# Side-chain requirements of a minibinder against a RusA family endodeoxyribonuclease

The site on this RusA family crossover junction endodeoxyribonuclease posed a mixed chemical problem. It offered a β-strand edge with backbone groups available for hydrogen bonding, hydrophobic side chains on both faces of the sheet, and acidic and basic residues close by. A binder had to cover the nonpolar surface while leaving charged groups paired or exposed to water.

Target sequence: MKWEDQNRVEWFIRSQLRGVRIKKPVIMVYTWYEPNRKRDLDNISSYGRKVIQDALVHCGVIHNDGWKQILGFYDRFYVDRKEPRIEVVILEDE

Starting minibinder, 63 residues: QKKREEYKKRLYAEFKEQLEKSPIPKEVQEEIFEMYVKKVEKKAKKGKPAPKPYLLSLFKKNQ

Structure prediction before any mutation:
Amino acid sequence: MKWEDQNRVEWFIRSQLRGVRIKKPVIMVYTWYEPNRKRDLDNISSYGRKVIQDALVHCGVIHNDGWKQILGFYDRFYVDRKEPRIEVVILEDE
Amino acid sequence: QKKREEYKKRLYAEFKEQLEKSPIPKEVQEEIFEMYVKKVEKKAKKGKPAPKPYLLSLFKKNQ
Repeated sequence: MKWEDQNRVEWFIRSQLRGVRIKKPVIMVYTWYEPNRKRDLDNISSYGRKVIQDALVHCGVIHNDGWKQILGFYDRFYVDRKEPRIEVVILEDE
Repeated sequence: QKKREEYKKRLYAEFKEQLEKSPIPKEVQEEIFEMYVKKVEKKAKKGKPAPKPYLLSLFKKNQ
């Protein structure tokens, strides 16, 4: 399950951010669309952020996911039964 | 001065258009846009280039 999630996220990164290398610090903005309200928001965002940021590092989009590279993150949560998804905006922040 | 303001207006219009094409809810688009504007203004006061935004969409398959 976790291995499958990471591989899938890396595929999206390679198809949408191919060749992108962000050297500057960033703020991550996450919009989470869950299929229902069964999971706690903290569980959704902590797991999802970990998977996504690890995948960004593995694909070389960011150097690491430490304090100097990722200065913060924002989360907003919605329900969408038909199209569960995650929208990510990465903003350079010096 | 006037060229800097025109440049910022063009950047704002481009990013706003990018957000409008996205499936992000309008209220979240407005929050993200405000964050971006603040960062651009802060960089402009320091005479630095505007920060670049990047978007990534992650779909969960219905299977």

The starting design paired its single strand with the target's strand edge and laid its second helix across the sheet. All structures and binding changes described here were computed, and none was measured experimentally. Each variant was made from, and compared with, the best design up to that point, called the template.

## 1. K43F

K43F, in the binder's second helix, left predicted binding essentially unchanged. The lysine had formed a salt bridge with target E94, whereas phenylalanine rested against target D93 and E94. This ion pair at the target's terminus therefore appeared dispensable. The substitution was not kept.

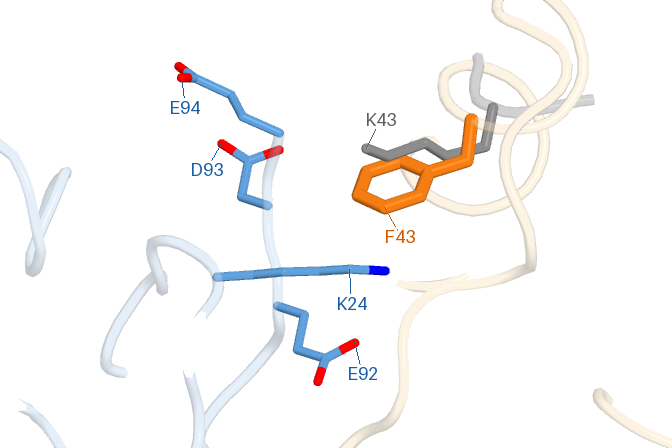
K43F, with the old side chain in gray, the new one in orange, and target K24, E92, D93 and E94 in blue. Here and below, any dashes link polar atoms that lie close in one sampled model; only those that persist from model to model count as bonds in the text.

## 2. L56E

The strand substitution L56E was predicted to destabilize the complex severely. Leucine had nestled among target F12, I13, Q16 and L17 while its backbone paired with target V88. The variant could not be placed reliably on the target, so its contacts were unknown. The cost of burying a carboxylate in a largely nonpolar patch was a likely cause.

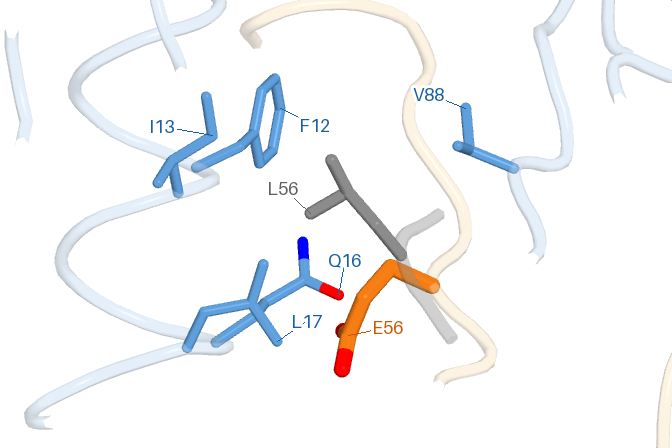
L56E with target F12, I13, Q16, L17 and V88.

## 3. M35R

With M35R in the second helix, predicted binding was greatly reduced. Methionine had covered target V29 and Y74, but arginine touched only target L91. Binder K39 and K43 also lost their packing against target L91 and E94, respectively. The hydrophobic sheet surface probably suited a flexible thioether much better than a charged guanidinium group.

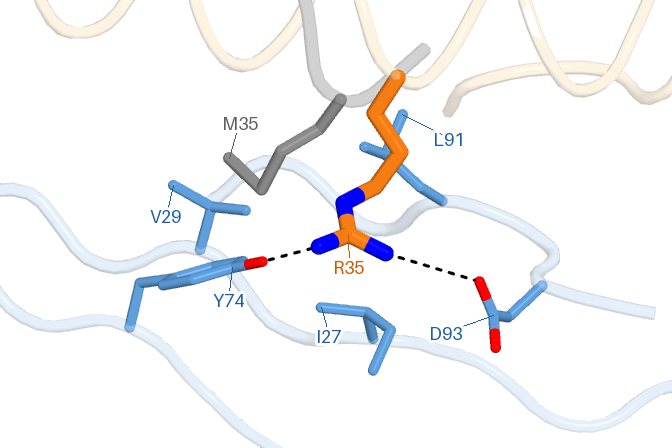
M35R with target I27, V29, Y74, L91 and D93.

## 4. Y54F

Y54F, in the strand, came out behind in the prediction. Phenylalanine preserved contact with target V20, I22 and E92 and the backbone pairing with target I90. It lost the hydrogen bond to E92 and the packing against I90, suggesting that the hydroxyl helped to seat the ring in this template.

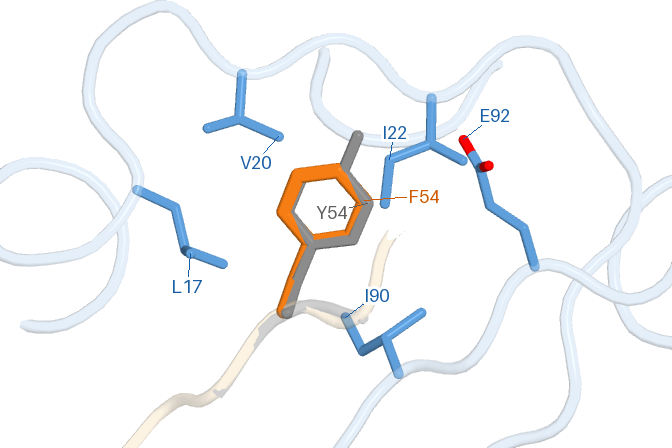
Y54F with target L17, V20, I22, I90 and E92.

## 5. P23G

P23G, in the loop between the binder's helices, was predicted to strengthen binding. Glycine retained the backbone hydrogen bond to target Y33 but gave up proline's contacts with target R85 and E87. The contacts did not explain the gain, although a more flexible backbone may have relieved strain. This variant became the template.

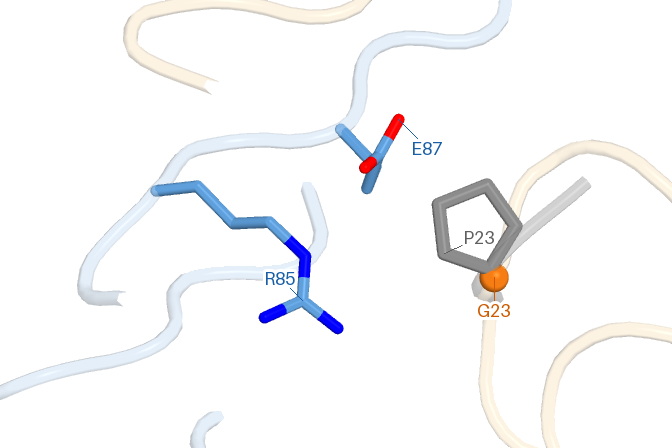
P23G with target R85 and E87.

## 6. K60P

K60P, in the loop after the strand, was predicted to be tolerated, with no clear gain. In this template the lysine only grazed target F12, E83, R85 and E87, so there was probably little to lose. Proline settled against target F12, while binder M35 lost contact with target V29. The template kept K60.

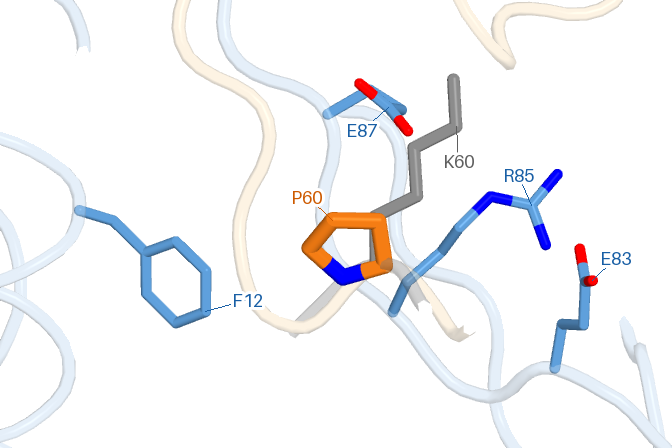
K60P with target F12, E83, R85 and E87.

## 7. R4E

Predicted binding was improved by R4E, a charge reversal in the first helix. Neither residue made a persistent contact with the target. Elsewhere, binder F15 gained packing against target V89 and L91, and binder Y36 against L91. Binder P25 lost contact with target T31, and hydrogen bonds from binder E27 to target Y78 and binder K52 to target E92 disappeared. The benefit seemed indirect, perhaps arising from a shift in how the helices sat. R4E+P23G became the template.

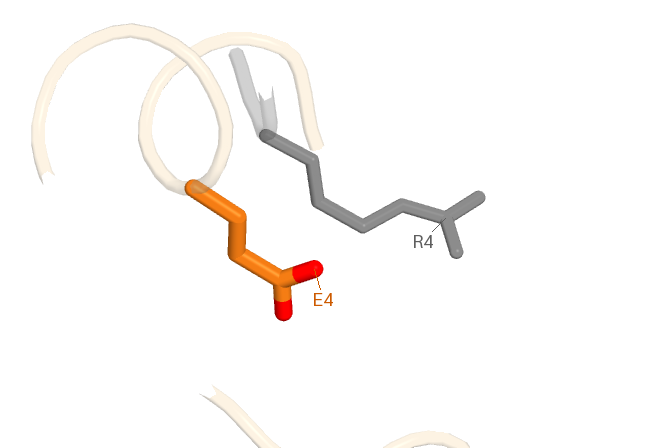
R4E, with the old binder laid onto the new pose and no target residue near enough to be drawn.

## 8. L58K

L58K, in the strand, was predicted to be highly damaging. Leucine had filled a pocket lined by target V9, F12, I52 and I86 and paired with the I86 backbone. Lysine made only a backbone hydrogen bond to target E87, and binder F59 took over the V9 and I86 interactions. The strand apparently slipped out of register to avoid burying the charge.

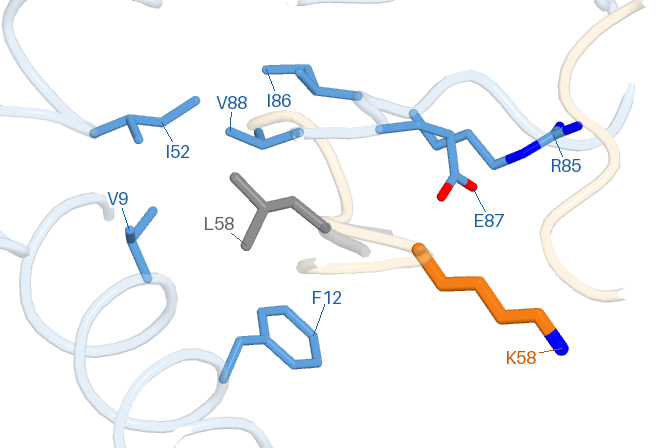
L58K with target V9, F12, I52, I86 and E87.

## 9. S57W

Placing tryptophan in the strand with S57W was predicted to weaken binding. The backbone hydrogen bond to target Q16 survived, but serine's hydrogen bond to target E87 gave way to simple packing. A bulky ring was probably a poorer partner for that carboxylate than a small hydroxyl.

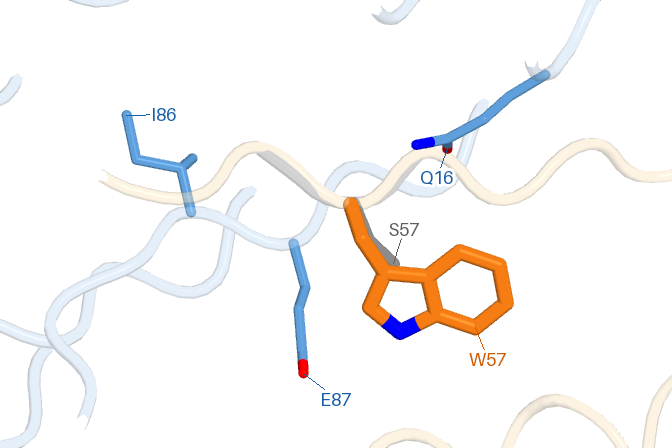
S57W with target Q16, I86 and E87.

## 10. L58W

The strand variant L58W came out behind the template in the prediction. Tryptophan kept leucine's pocket contacts and backbone pairing and also reached target V88. However, binder L56 and F59 both lost contact with target F12, and binder S57 lost its hydrogen bond to target E87. Despite some new packing along the strand, the larger ring seemed to fit at its neighbors' expense.

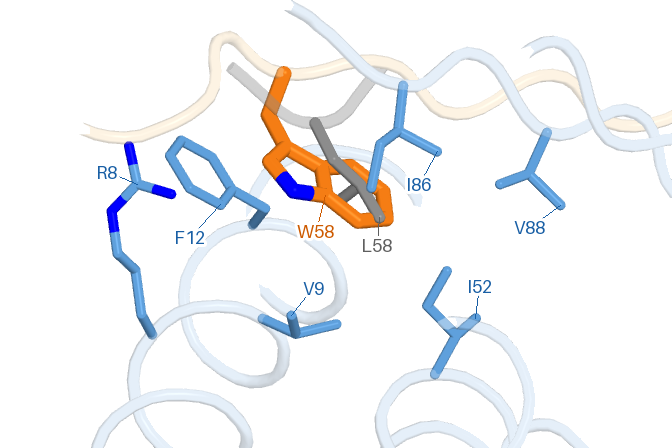
L58W with target R8, V9, F12, I52, I86 and V88.

## 11. K39H

K39H, in the second helix, was predicted to weaken binding sharply. Lysine had lain along target I27, L91 and D93 and formed a salt bridge with D93. Histidine retained only the L91 contact, and binder K43 lost a hydrogen bond to the backbone of target E94. Being shorter and mostly neutral, histidine presumably supplied neither the reach nor the charge needed here.

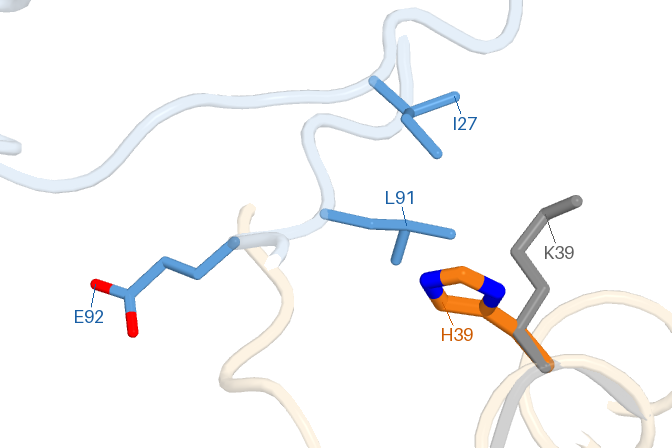
K39H with target I27, L91 and E92, the old binder laid onto the new pose.

## 12. K60P

On the R4E+P23G template, the loop substitution K60P left predicted binding about the same. It removed a positive charge from near target R39 and added contact with target F12, while binder F59 and K61 gained contacts with target R8 and E83, respectively. These apparently favorable changes brought no clear benefit, and the substitution was not carried forward.

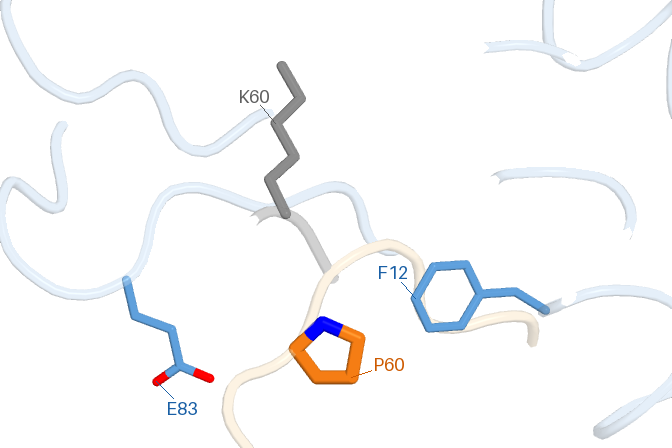
K60P with target F12 and E83, the old binder laid onto the new pose.

## 13. F59Q

Predicted binding was reduced by F59Q, at the end of the strand. Glutamine kept the backbone hydrogen bond to target R8 and the contact with target R85, but lost phenylalanine's packing against target F12 and E83. Farther away, contacts were gained around the binder's interhelical loop, while binder F15 and Y36 parted from target L91. The missing aromatic surface was a plausible cause.

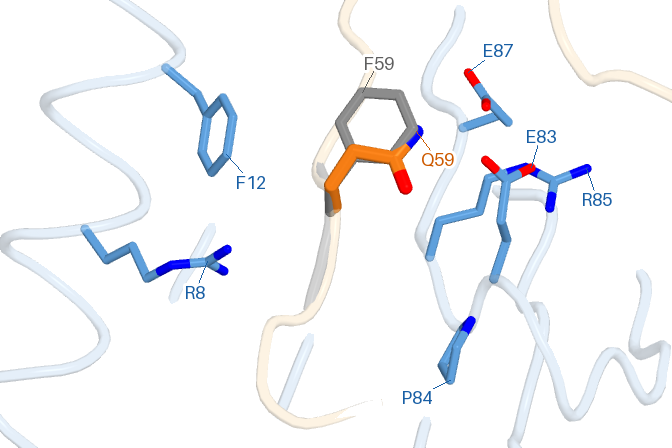
F59Q with target R8, F12, E83 and R85.

## 14. L58R

L58R, in the strand, came out far behind in the prediction. Arginine abandoned the pocket that leucine had occupied, forming a salt bridge with target E83 and a backbone hydrogen bond to target E87. As with L58K, binder F59 moved onto target V9 and I86. The new ion pair apparently could not repay the loss of hydrophobic burial and strand register.

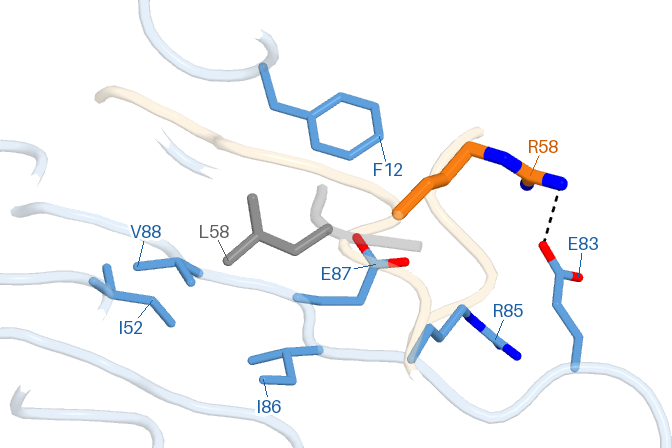
L58R with target F12, I52, E83, I86 and E87.

## 15. F59K

F59K, at the strand's end, was predicted to destabilize the complex. Lysine kept the backbone hydrogen bond to target R8 and gained a salt bridge with target E83, but no longer touched target F12 or R85. Both polar replacements at this position had lost F12, supporting the inference that contact between the two aromatic rings mattered.

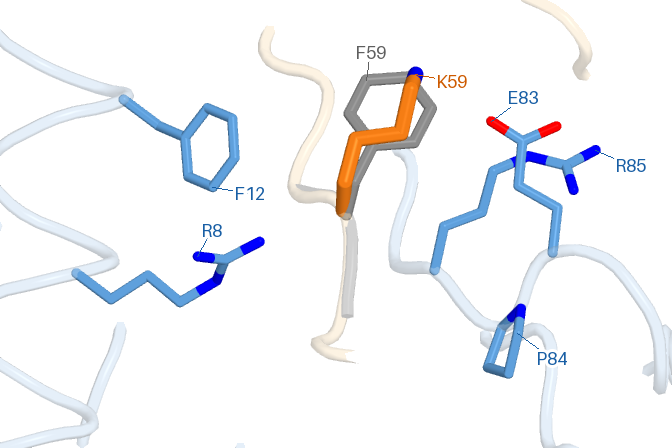
F59K with target R8, F12, E83, P84 and R85.

## 16. I32H

In the second helix, I32H was predicted to be severely damaging. Isoleucine had bridged target V29 and V89, and histidine exchanged both contacts for a hydrogen bond to target T31. Polar interactions appeared elsewhere, but binder F15, P25 and K39 each lost packing. A polar ring probably disrupted the hydrophobic seat of the helix on the sheet.

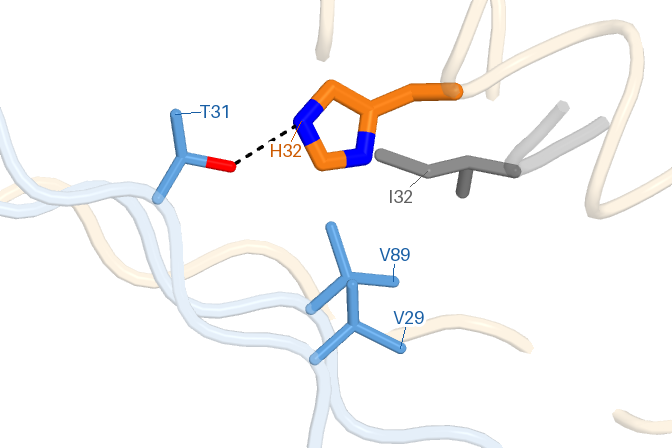
I32H with target V29, T31 and V89.

## 17. I24L

I24L, in the interhelical loop, was predicted to stabilize the complex. Isoleucine had touched only target E87, whereas leucine also reached target T31 and Y33. Moving the branch point one carbon outward apparently let a side chain of the same size fit the sheet more closely. R4E+P23G+I24L became the template.

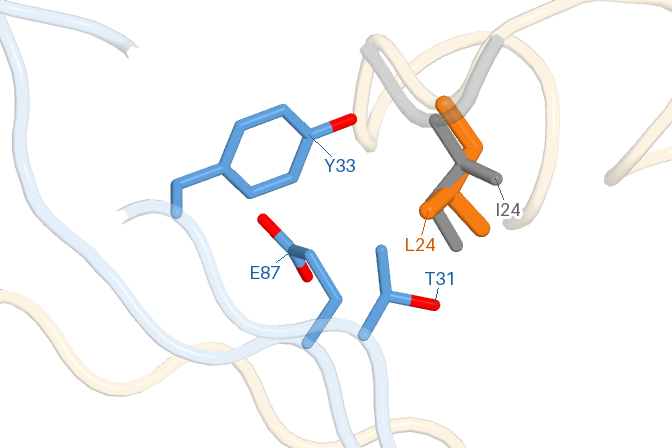
I24L with target T31, Y33 and E87.

## 18. S57N

With S57N in the strand, predicted binding was reduced. Asparagine kept the backbone hydrogen bond to target Q16 but, like tryptophan, lay against target E87 without hydrogen bonding to it. The contacts of binder F59 rearranged, and binder K60 lost a salt bridge with target E34. Polarity alone seemed insufficient without serine's short reach and geometry, and S57 was retained.

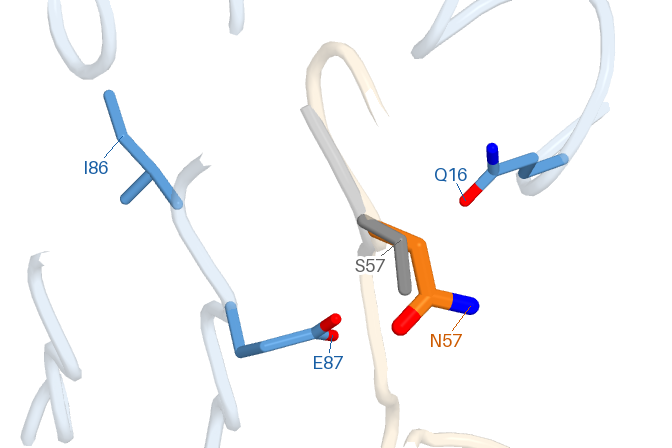
S57N with target Q16, I86 and E87.

## Final design and requirements of the site

The best design was R4E+P23G+I24L, which came out far ahead of the starting design in the prediction and had a confidently modelled interface.

Final sequence: QKKEEEYKKRLYAEFKEQLEKSGLPKEVQEEIFEMYVKKVEKKAKKGKPAPKPYLLSLFKKNQ

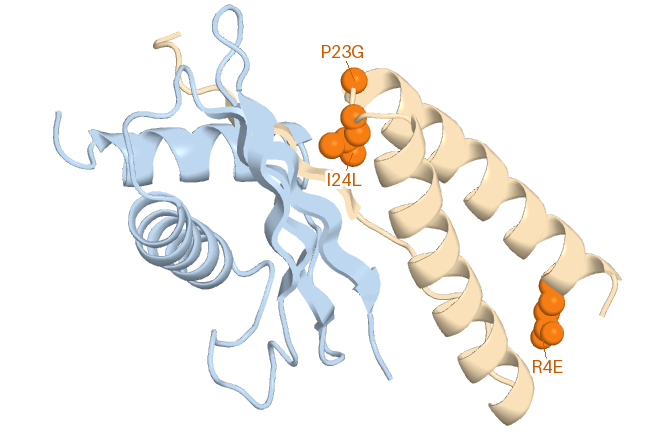
The final complex, with the target in pale blue, the binder in pale orange, and the side chains that differ from the start as orange spheres.

The predictions favored a binder strand paired with the backbone of target I86, V88 and I90 and anchored by leucines at binder positions 56 and 58. The charged residues tried at these anchors were predicted to be highly damaging, and tryptophan at 58 was also unfavorable, though less so. Beside the anchors, the preferred binder residues were a small hydrogen-bonding serine at 57, facing target E87, and an aromatic phenylalanine at 59, against target F12. Tyrosine was favored over phenylalanine at binder position 54, although its hydrogen bond to target E92 was absent from the final model.

On the second helix, the predictions favored nonpolar side chains at binder positions 32 and 35, covering target V29, Y74, V89 and L91, and a long cationic lysine at 39 that reached target D93. Binder positions 43 and 60 tolerated the replacements tried. The predicted gains arose outside the strand and second helix, from glycine at 23 and leucine at 24 in the binder's loop and, with no direct contact to explain it, glutamate at 4.

Above all, the predictions argued against trading hydrophobic packing for a polar interaction. New salt bridges at binder positions 58 and 59 and a new hydrogen bond at 32 all came with weaker predicted binding.